Target, the pilus assembly protein FimV from Ectothiorhodospiraceae: MALTFTSWGTATASDIQVGRYLTATDAPAPEQVQPLQVTVQMDFPSDVRHVGSALTYLLTHSGYQLEEPAKADPAMRVLLTRPLPEVHRELGPLSLENALTTLAGPTWRLVVDPAMREISYEPRAPYAESARARGQAIEADTVRDVLAPQPPTARLYGPVQLGETLGSIAEAVSPEQPARMAAALFEANPHAFFPANAPNPNQLRTGAELEIPSDEVAARYAPSRARSILRGDQ

Starting minibinder, 78 residues: SGHHIQQILIFMELTLKVNGKDLKVNVSANVFVDKKTGKRKMNMIVEVKEKLSKKERRELIMKAAKRVEEKVDEILAQ

Predicted structure:
Amino acid sequence: MALTFTSWGTATASDIQVGRYLTATDAPAPEQVQPLQVTVQMDFPSDVRHVGSALTYLLTHSGYQLEEPAKADPAMRVLLTRPLPEVHRELGPLSLENALTTLAGPTWRLVVDPAMREISYEPRAPYAESARARGQAIEADTVRDVLAPQPPTARLYGPVQLGETLGSIAEAVSPEQPARMAAALFEANPHAFFPANAPNPNQLRTGAELEIPSDEVAARYAPSRARSILRGDQ
Amino acid sequence: SGHHIQQILIFMELTLKVNGKDLKVNVSANVFVDKKTGKRKMNMIVEVKEKLSKKERRELIMKAAKRVEEKVDEILAQ
Repeated sequence: MALTFTSWGTATASDIQVGRYLTATDAPAPEQVQPLQVTVQMDFPSDVRHVGSALTYLLTHSGYQLEEPAKADPAMRVLLTRPLPEVHRELGPLSLENALTTLAGPTWRLVVDPAMREISYEPRAPYAESARARGQAIEADTVRDVLAPQPPTARLYGPVQLGETLGSIAEAVSPEQPARMAAALFEANPHAFFPANAPNPNQLRTGAELEIPSDEVAARYAPSRARSILRGDQ
Repeated sequence: SGHHIQQILIFMELTLKVNGKDLKVNVSANVFVDKKTGKRKMNMIVEVKEKLSKKERRELIMKAAKRVEEKVDEILAQ
């Protein structure tokens, strides 16, 4: 017998309580969710040609990122630079964790760091020495180029859903720098905010489409300015 | 069926007709059930190589969202 809880509608988007964790804005932090158990249905874009770029693309929306190859086991460079097998270009439905394992194949062990929200791979013992030697011969710049696919002319977000905020969208599209992305989004998209003559970052228009600034543009925002804009979204 | 799925990530390469043009786009969406309202919502990103007018961007977004919804319905029907 399932217990039913019906006081669903008592929370509001603005009810943050300092020092207590009792409101709907105390919804689980992203790290409290099990994002690797999420179901994925994947059809890779035709310009995703390597395992490394496939893994990076697959992690979109997950809150995880691939460990920096320069810091990771050099063997991982061998995996990341392999051509994406045609048989893996369509995956799903299956868990994200299983998709990450499938893309790497049986000679690699998936390594998860939930505290850092990072994914990496290690070669299984029979292959470790050979893979590390080959990986050390692969330049970090080569791996970086594989991981950074050709940028699109436009990245678009939308339509804005009822209840979304500038801050929640910025978190979704740029989890590593959400405050800076919020500032960049606001300045790039004044049409998406009311009132038209003095756009307010707290009055995001439902149904709008947003152009997403690049992470490089967002990174240029001062942290204090970015926090000021996000603070207004509370 | 799949009605117990609380969240699904959808990734598609699509060709969508927008303002009489066929646009090849990459769509990624996080489709989930909002804990507060119980309603299905999505976070969707669309990547396109062509320069688009504001009207064309709006049309593209609405068409891509419909295709994501259709894909989710297909998955949940299994």

The binder paired with FimV along two edges of its sheet. Strand 1 made backbone hydrogen bonds with target T39, Q41 and D43, and strand 3 with the target segment from T153 to G158. Between them, strand 2 lay against target P45 and H61, while the binder's helix reached target L156, P159 and E209 toward one end and Q41 at the other. All structures and outcomes described here were computed, not measured. Each mutant was compared with the parent sequence, meaning the best design up to that point.

## Mutant 1: F11→I and E47→F

Together, F11→I and E47→F were predicted to destabilize the complex severely. In strand 1, F11 had packed against target M42, Y57, L58 and T60; the smaller isoleucine kept the backbone pairing but lost L58 and T60. In strand 3, phenylalanine still lay against target R155 but could not replace the salt bridge made by E47. The pose shifted, and either mutation could have been responsible.

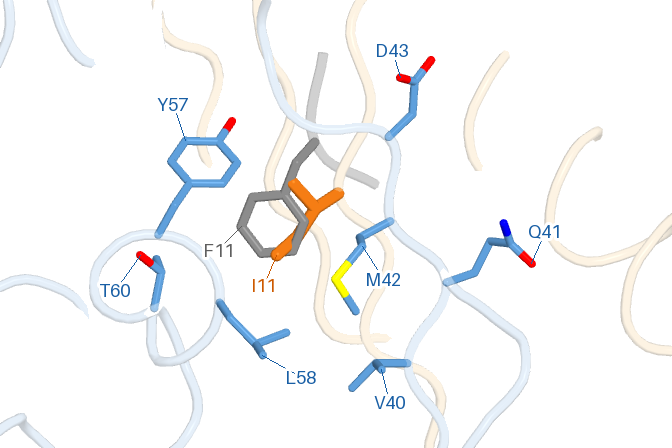
F11→I beside target M42, Y57, L58 and T60, with the old side chain gray, the new one orange and target residues blue. Each close-up shows one of several predicted models, with close polar atoms joined by dashes; the discussion ignores those that don't recur across predictions.

## Mutant 2: M44→Y

Predicted binding was reduced by M44→Y. This strand 3 position kept its backbone hydrogen bond with target G158, but the binder shifted, separating its F11 from target L58 and breaking the hydrogen bonds from its S28 to target H61. The rigid ring may have been harder to accommodate than flexible methionine.

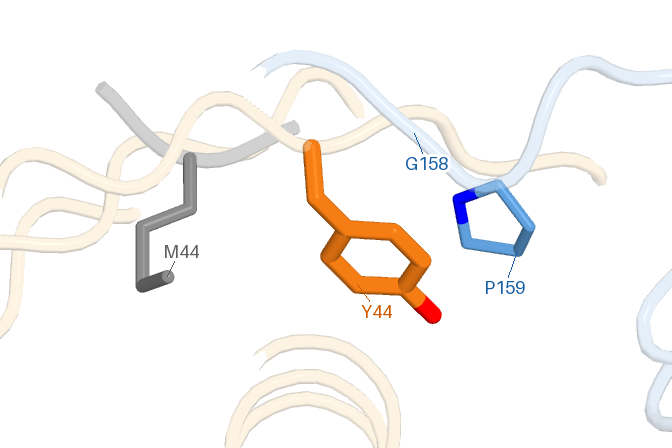
M44→Y beside target G158 and P159.

## Mutant 3: I61→R

The helix mutation I61→R was predicted to weaken binding. Isoleucine had rested on target L156, G158 and P159. In a shifted pose, arginine left that patch and formed a salt bridge with target E209, which apparently did not repay the lost nonpolar packing.

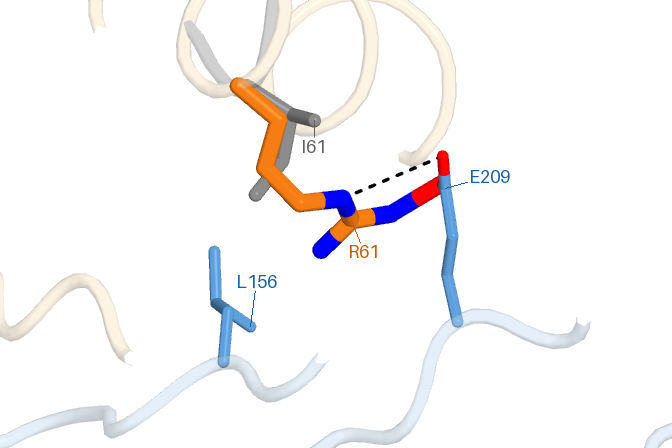
I61→R near target L156 and E209, with the old binder superimposed on the new pose.

## Mutant 4: N30→Y

Predicted affinity fell sharply with N30→Y in strand 2. Tyrosine retained the asparagine's contact with target H61 and also reached target V33. Binder I75 lost touch with target P93, but other interactions formed, so the contacts did not explain so large a penalty.

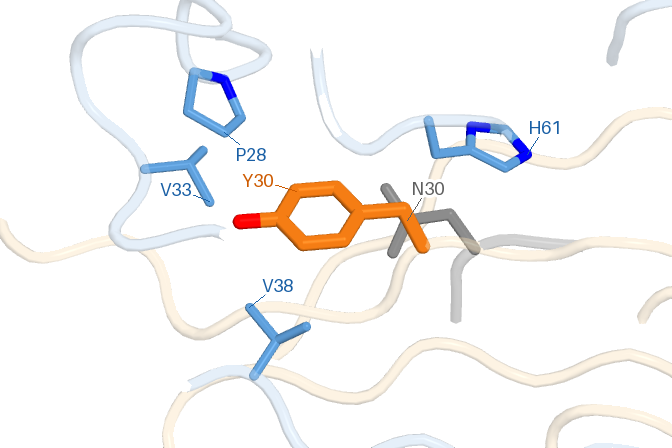
N30→Y among target P28, V33, V38 and H61.

## Mutant 5: I45→N

I45→N was predicted to impair binding greatly. From strand 3, isoleucine had packed against target H61, V173 and I212. Asparagine found no stable partner, and the binder adopted a different pose, suggesting that a hydrophobic side chain here helped to seat the sheet.

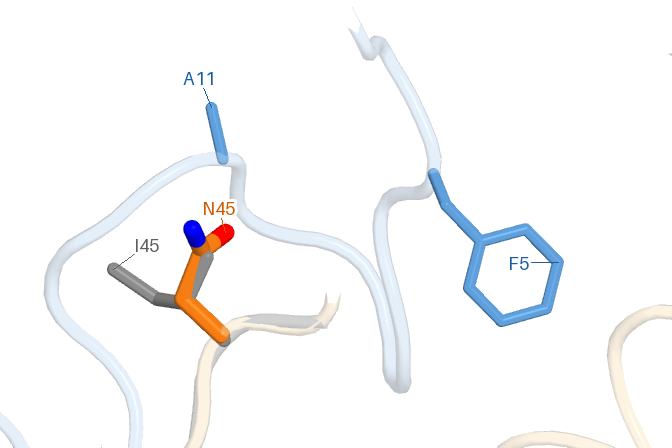
I45→N with target F5 and A11, the old binder overlaid on the new pose.

## Mutant 6: I75→S

Predicted binding was essentially unchanged by I75→S, and the parent sequence was retained. Near the end of the helix, isoleucine had touched target Q41 and P93. Serine lost the proline contact but added a hydrogen bond to the glutamine, apparently an even exchange.

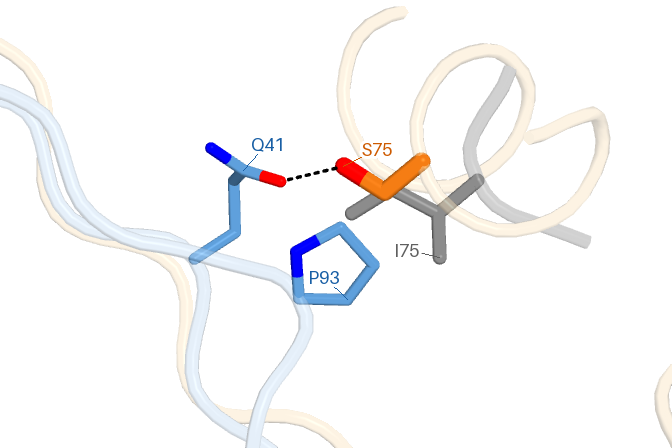
I75→S beside target Q41 and P93.

## Mutant 7: E50→H

E50→H was predicted to strengthen binding, and this mutant became the parent sequence. In the loop after strand 3, glutamate had only grazed target T153, and histidine lay just as lightly against target T153 and A154. Salt bridges appeared elsewhere, from binder K49 to target D47 and from binder R57 to target E211. Removing a negative charge may have helped these basic residues engage the target.

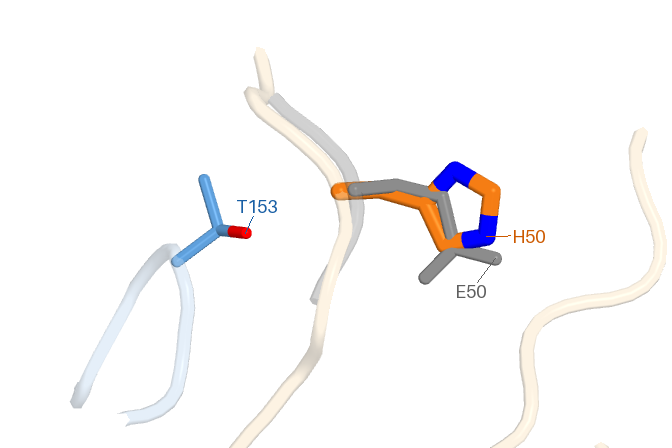
E50→H beside target T153.

## Mutant 8: A65→L

With A65→L in the helix, predicted affinity fell. Leucine packed against target P159, which alanine had scarcely reached. However, hydrogen bonds were lost from binder K41 to the backbone of target L162 and from binder N43 to target E164. The added bulk may have disturbed these strand 3 interactions.

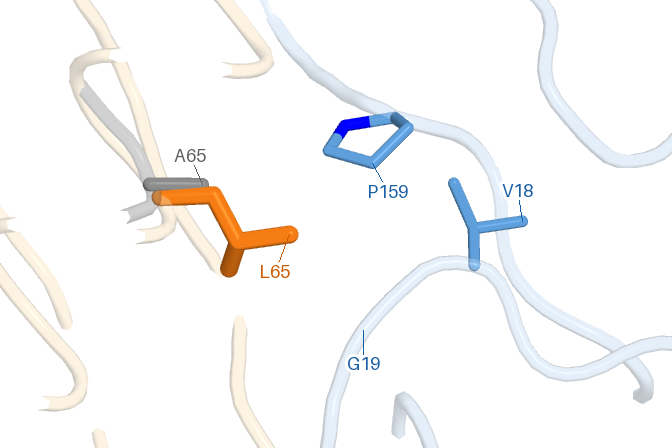
A65→L near target V18, G19 and P159.

## Mutant 9: I61→V

I61→V was predicted to stabilize the complex and was carried forward. Valine kept the contacts that isoleucine made in the parent sequence, with target L156, G158, P159 and E209. In addition, binder R58 now packed against target E209, and binder A65 against target P159. A side chain one carbon smaller, yet still nonpolar, may have let the helix settle closer.

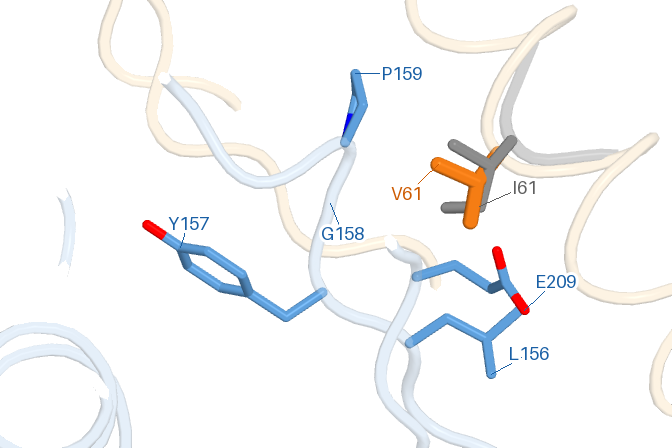
I61→V among target L156, G158, P159 and E209.

## Mutant 10: E13→P and V61→I

Combining E13→P with the reversion V61→I reduced predicted binding. In strand 1, proline replaced hydrogen bonds to target D43 and S46 with packing against target D43 and P45. In the helix, the restored isoleucine lost target E209, and binder M62 and A65 came away from target P159. This agreed with the earlier preference for valine, although the pair alone could not apportion the loss.

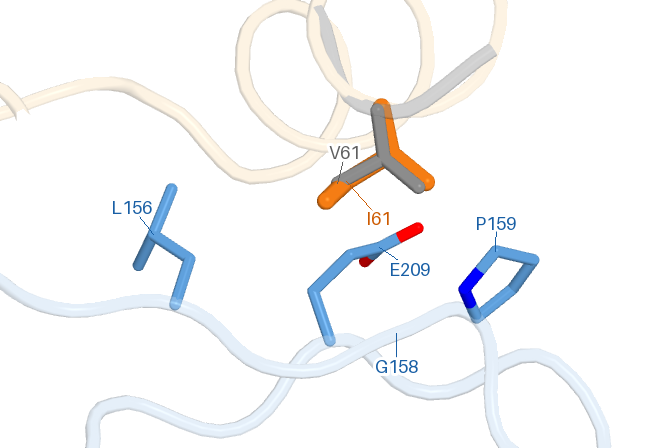
V61→I near target L156, G158, P159 and E209, with the old binder superimposed on the new pose.

## Mutant 11: K36→E and I75→R

K36→E with I75→R left predicted affinity about level, and neither was kept. Binder loop position 36 had no persistent target contact with either charge. R75 hydrogen-bonded to target Q41 in place of the isoleucine's packing, again suggesting that this position accepted polar residues.

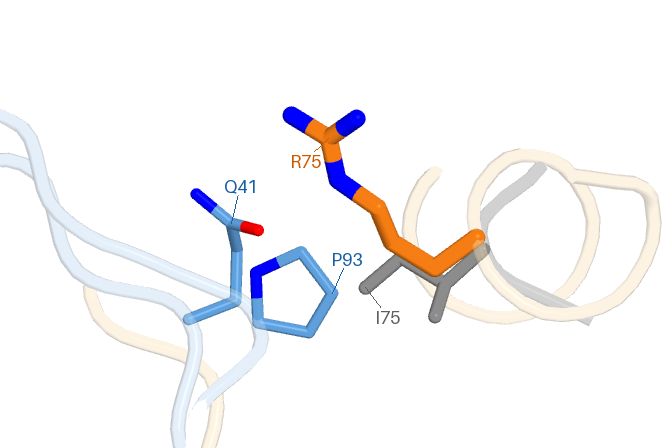
I75→R beside target Q41 and P93.

## Mutant 12: M12→G and I75→M

The pair M12→G and I75→M was predicted to impair binding. M75 kept contact with target Q41 but not P93, while position 12 in strand 1 only brushed the target before and after. The pose shifted, parting binder F11 from target T60 and costing binder E13 and S28 hydrogen bonds. Glycine may have loosened the strand, but it was not tested alone.

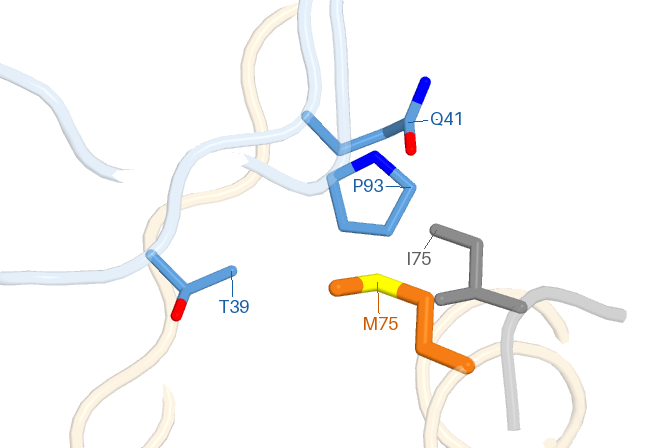
I75→M near target T39, Q41 and P93.

## Mutant 13: L9→F and R57→G

Predicted affinity dropped steeply with L9→F and R57→G. In strand 1, phenylalanine preserved the leucine's backbone pairing and its contacts with target V38 and V40, and extended to target H61 and S62. In the helix, glycine gave up the salt bridge to target E211 and most of the packing against target L156. Those losses, a less stable helix or crowding by the ring could each have contributed.

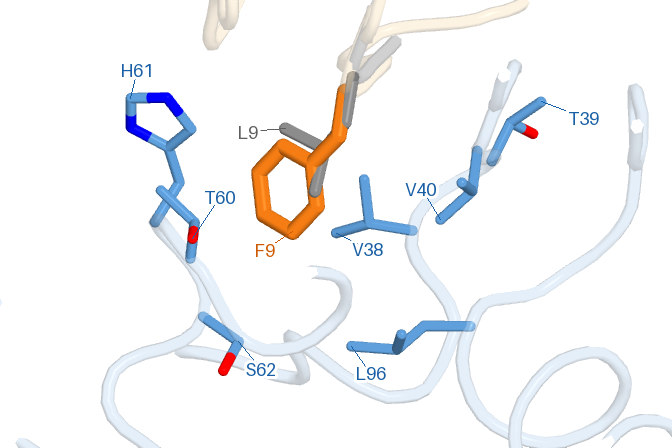
L9→F among target V38, V40, H61 and S62.

## Mutant 14: E13→P

Alone, E13→P left predicted binding largely unchanged and was not adopted. Proline again traded hydrogen bonds with target D43 and S46 for packing against target D43 and P45, here with a shift in pose. The hydrogen bonds thus appeared replaceable, pointing to V61→I as the likelier cause of the loss in mutant 10.

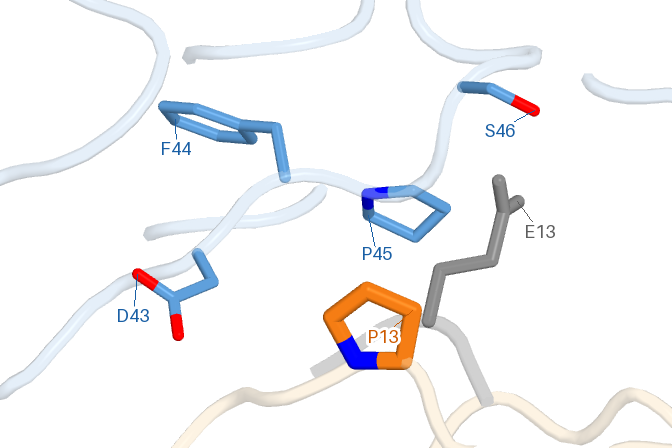
E13→P beside target D43, F44, P45 and S46.

## Mutant 15: L9→T

L9→T made little difference to predicted binding, so the parent sequence stood. Threonine lost the leucine's packing against target V38 and V40 and, as the binder shifted, touched target H61. Backbone pairing with target T39 and Q41 survived, perhaps because β-branched threonine suits a strand.

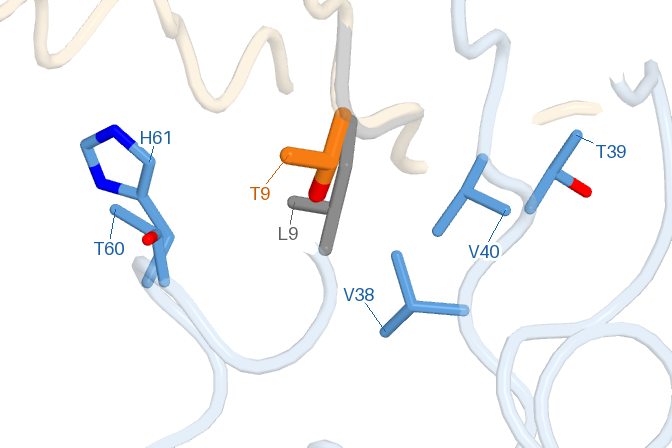
L9→T among target V38, T39, V40 and H61.

## Mutant 16: Q6→S and K54→R

Q6→S and K54→R were together predicted to improve binding, and both were kept. In the helix, arginine lay against target H191 as lysine had. In the loop before strand 1, serine lightly touched target M1, A2 and L3, whereas glutamine had made no lasting contact. Binder I5 gained backbone pairing with target L3, binder I8 packed against that leucine, and binder V31 met target W8. The gain may have come from engaging the target's N-terminus, though neither mutation was isolated.

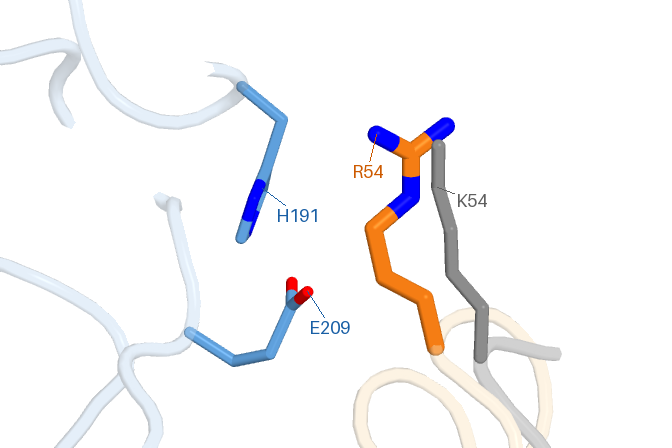
K54→R near target H191 and E209.

## What the predictions favored

The best design carried Q6→S, E50→H, K54→R and I61→V. Its interface was modelled confidently, and it was predicted to bind far better than the starting sequence.

Final sequence: SGHHISQILIFMELTLKVNGKDLKVNVSANVFVDKKTGKRKMNMIVEVKHKLSRKERRELVMKAAKRVEEKVDEILAQ

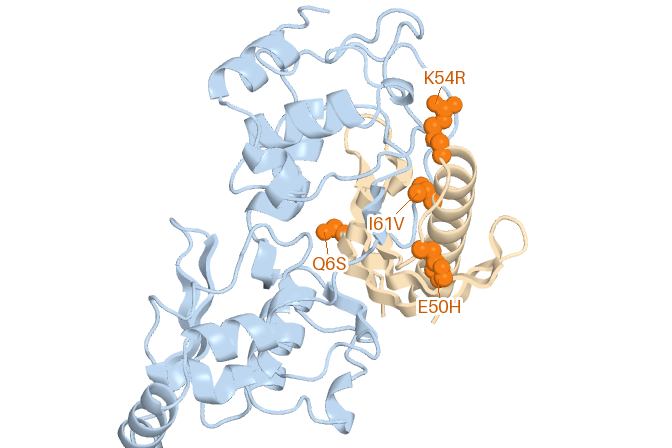
The final complex, with the target pale blue, the binder pale orange and side chains that differ from the start as orange spheres.

The predictions favored a sheet paired with FimV along both edges, with hydrophobic I45 against target H61. The best design also retained aromatic F11 beside target M42, Y57 and L58, and acidic E47 opposite target R155, although these were tested only together. In the helix, small nonpolar V61 and A65 suited the surface around target P159, while basic R57 and R58 met target E211 and E209. At the margins, histidine was preferred to glutamate at binder position 50, and S6 and R54 were favored as a pair. Binder position 9 tolerated threonine, 13 proline and 75 polar residues.

The predictions disfavored asparagine at binder position 45, tyrosine at 30 or 44, arginine at 61 and leucine at 65. Glycine at 12 or 57 also warranted caution, though each appeared only in a double mutant. Larger side chains often added a local contact without improving predicted binding.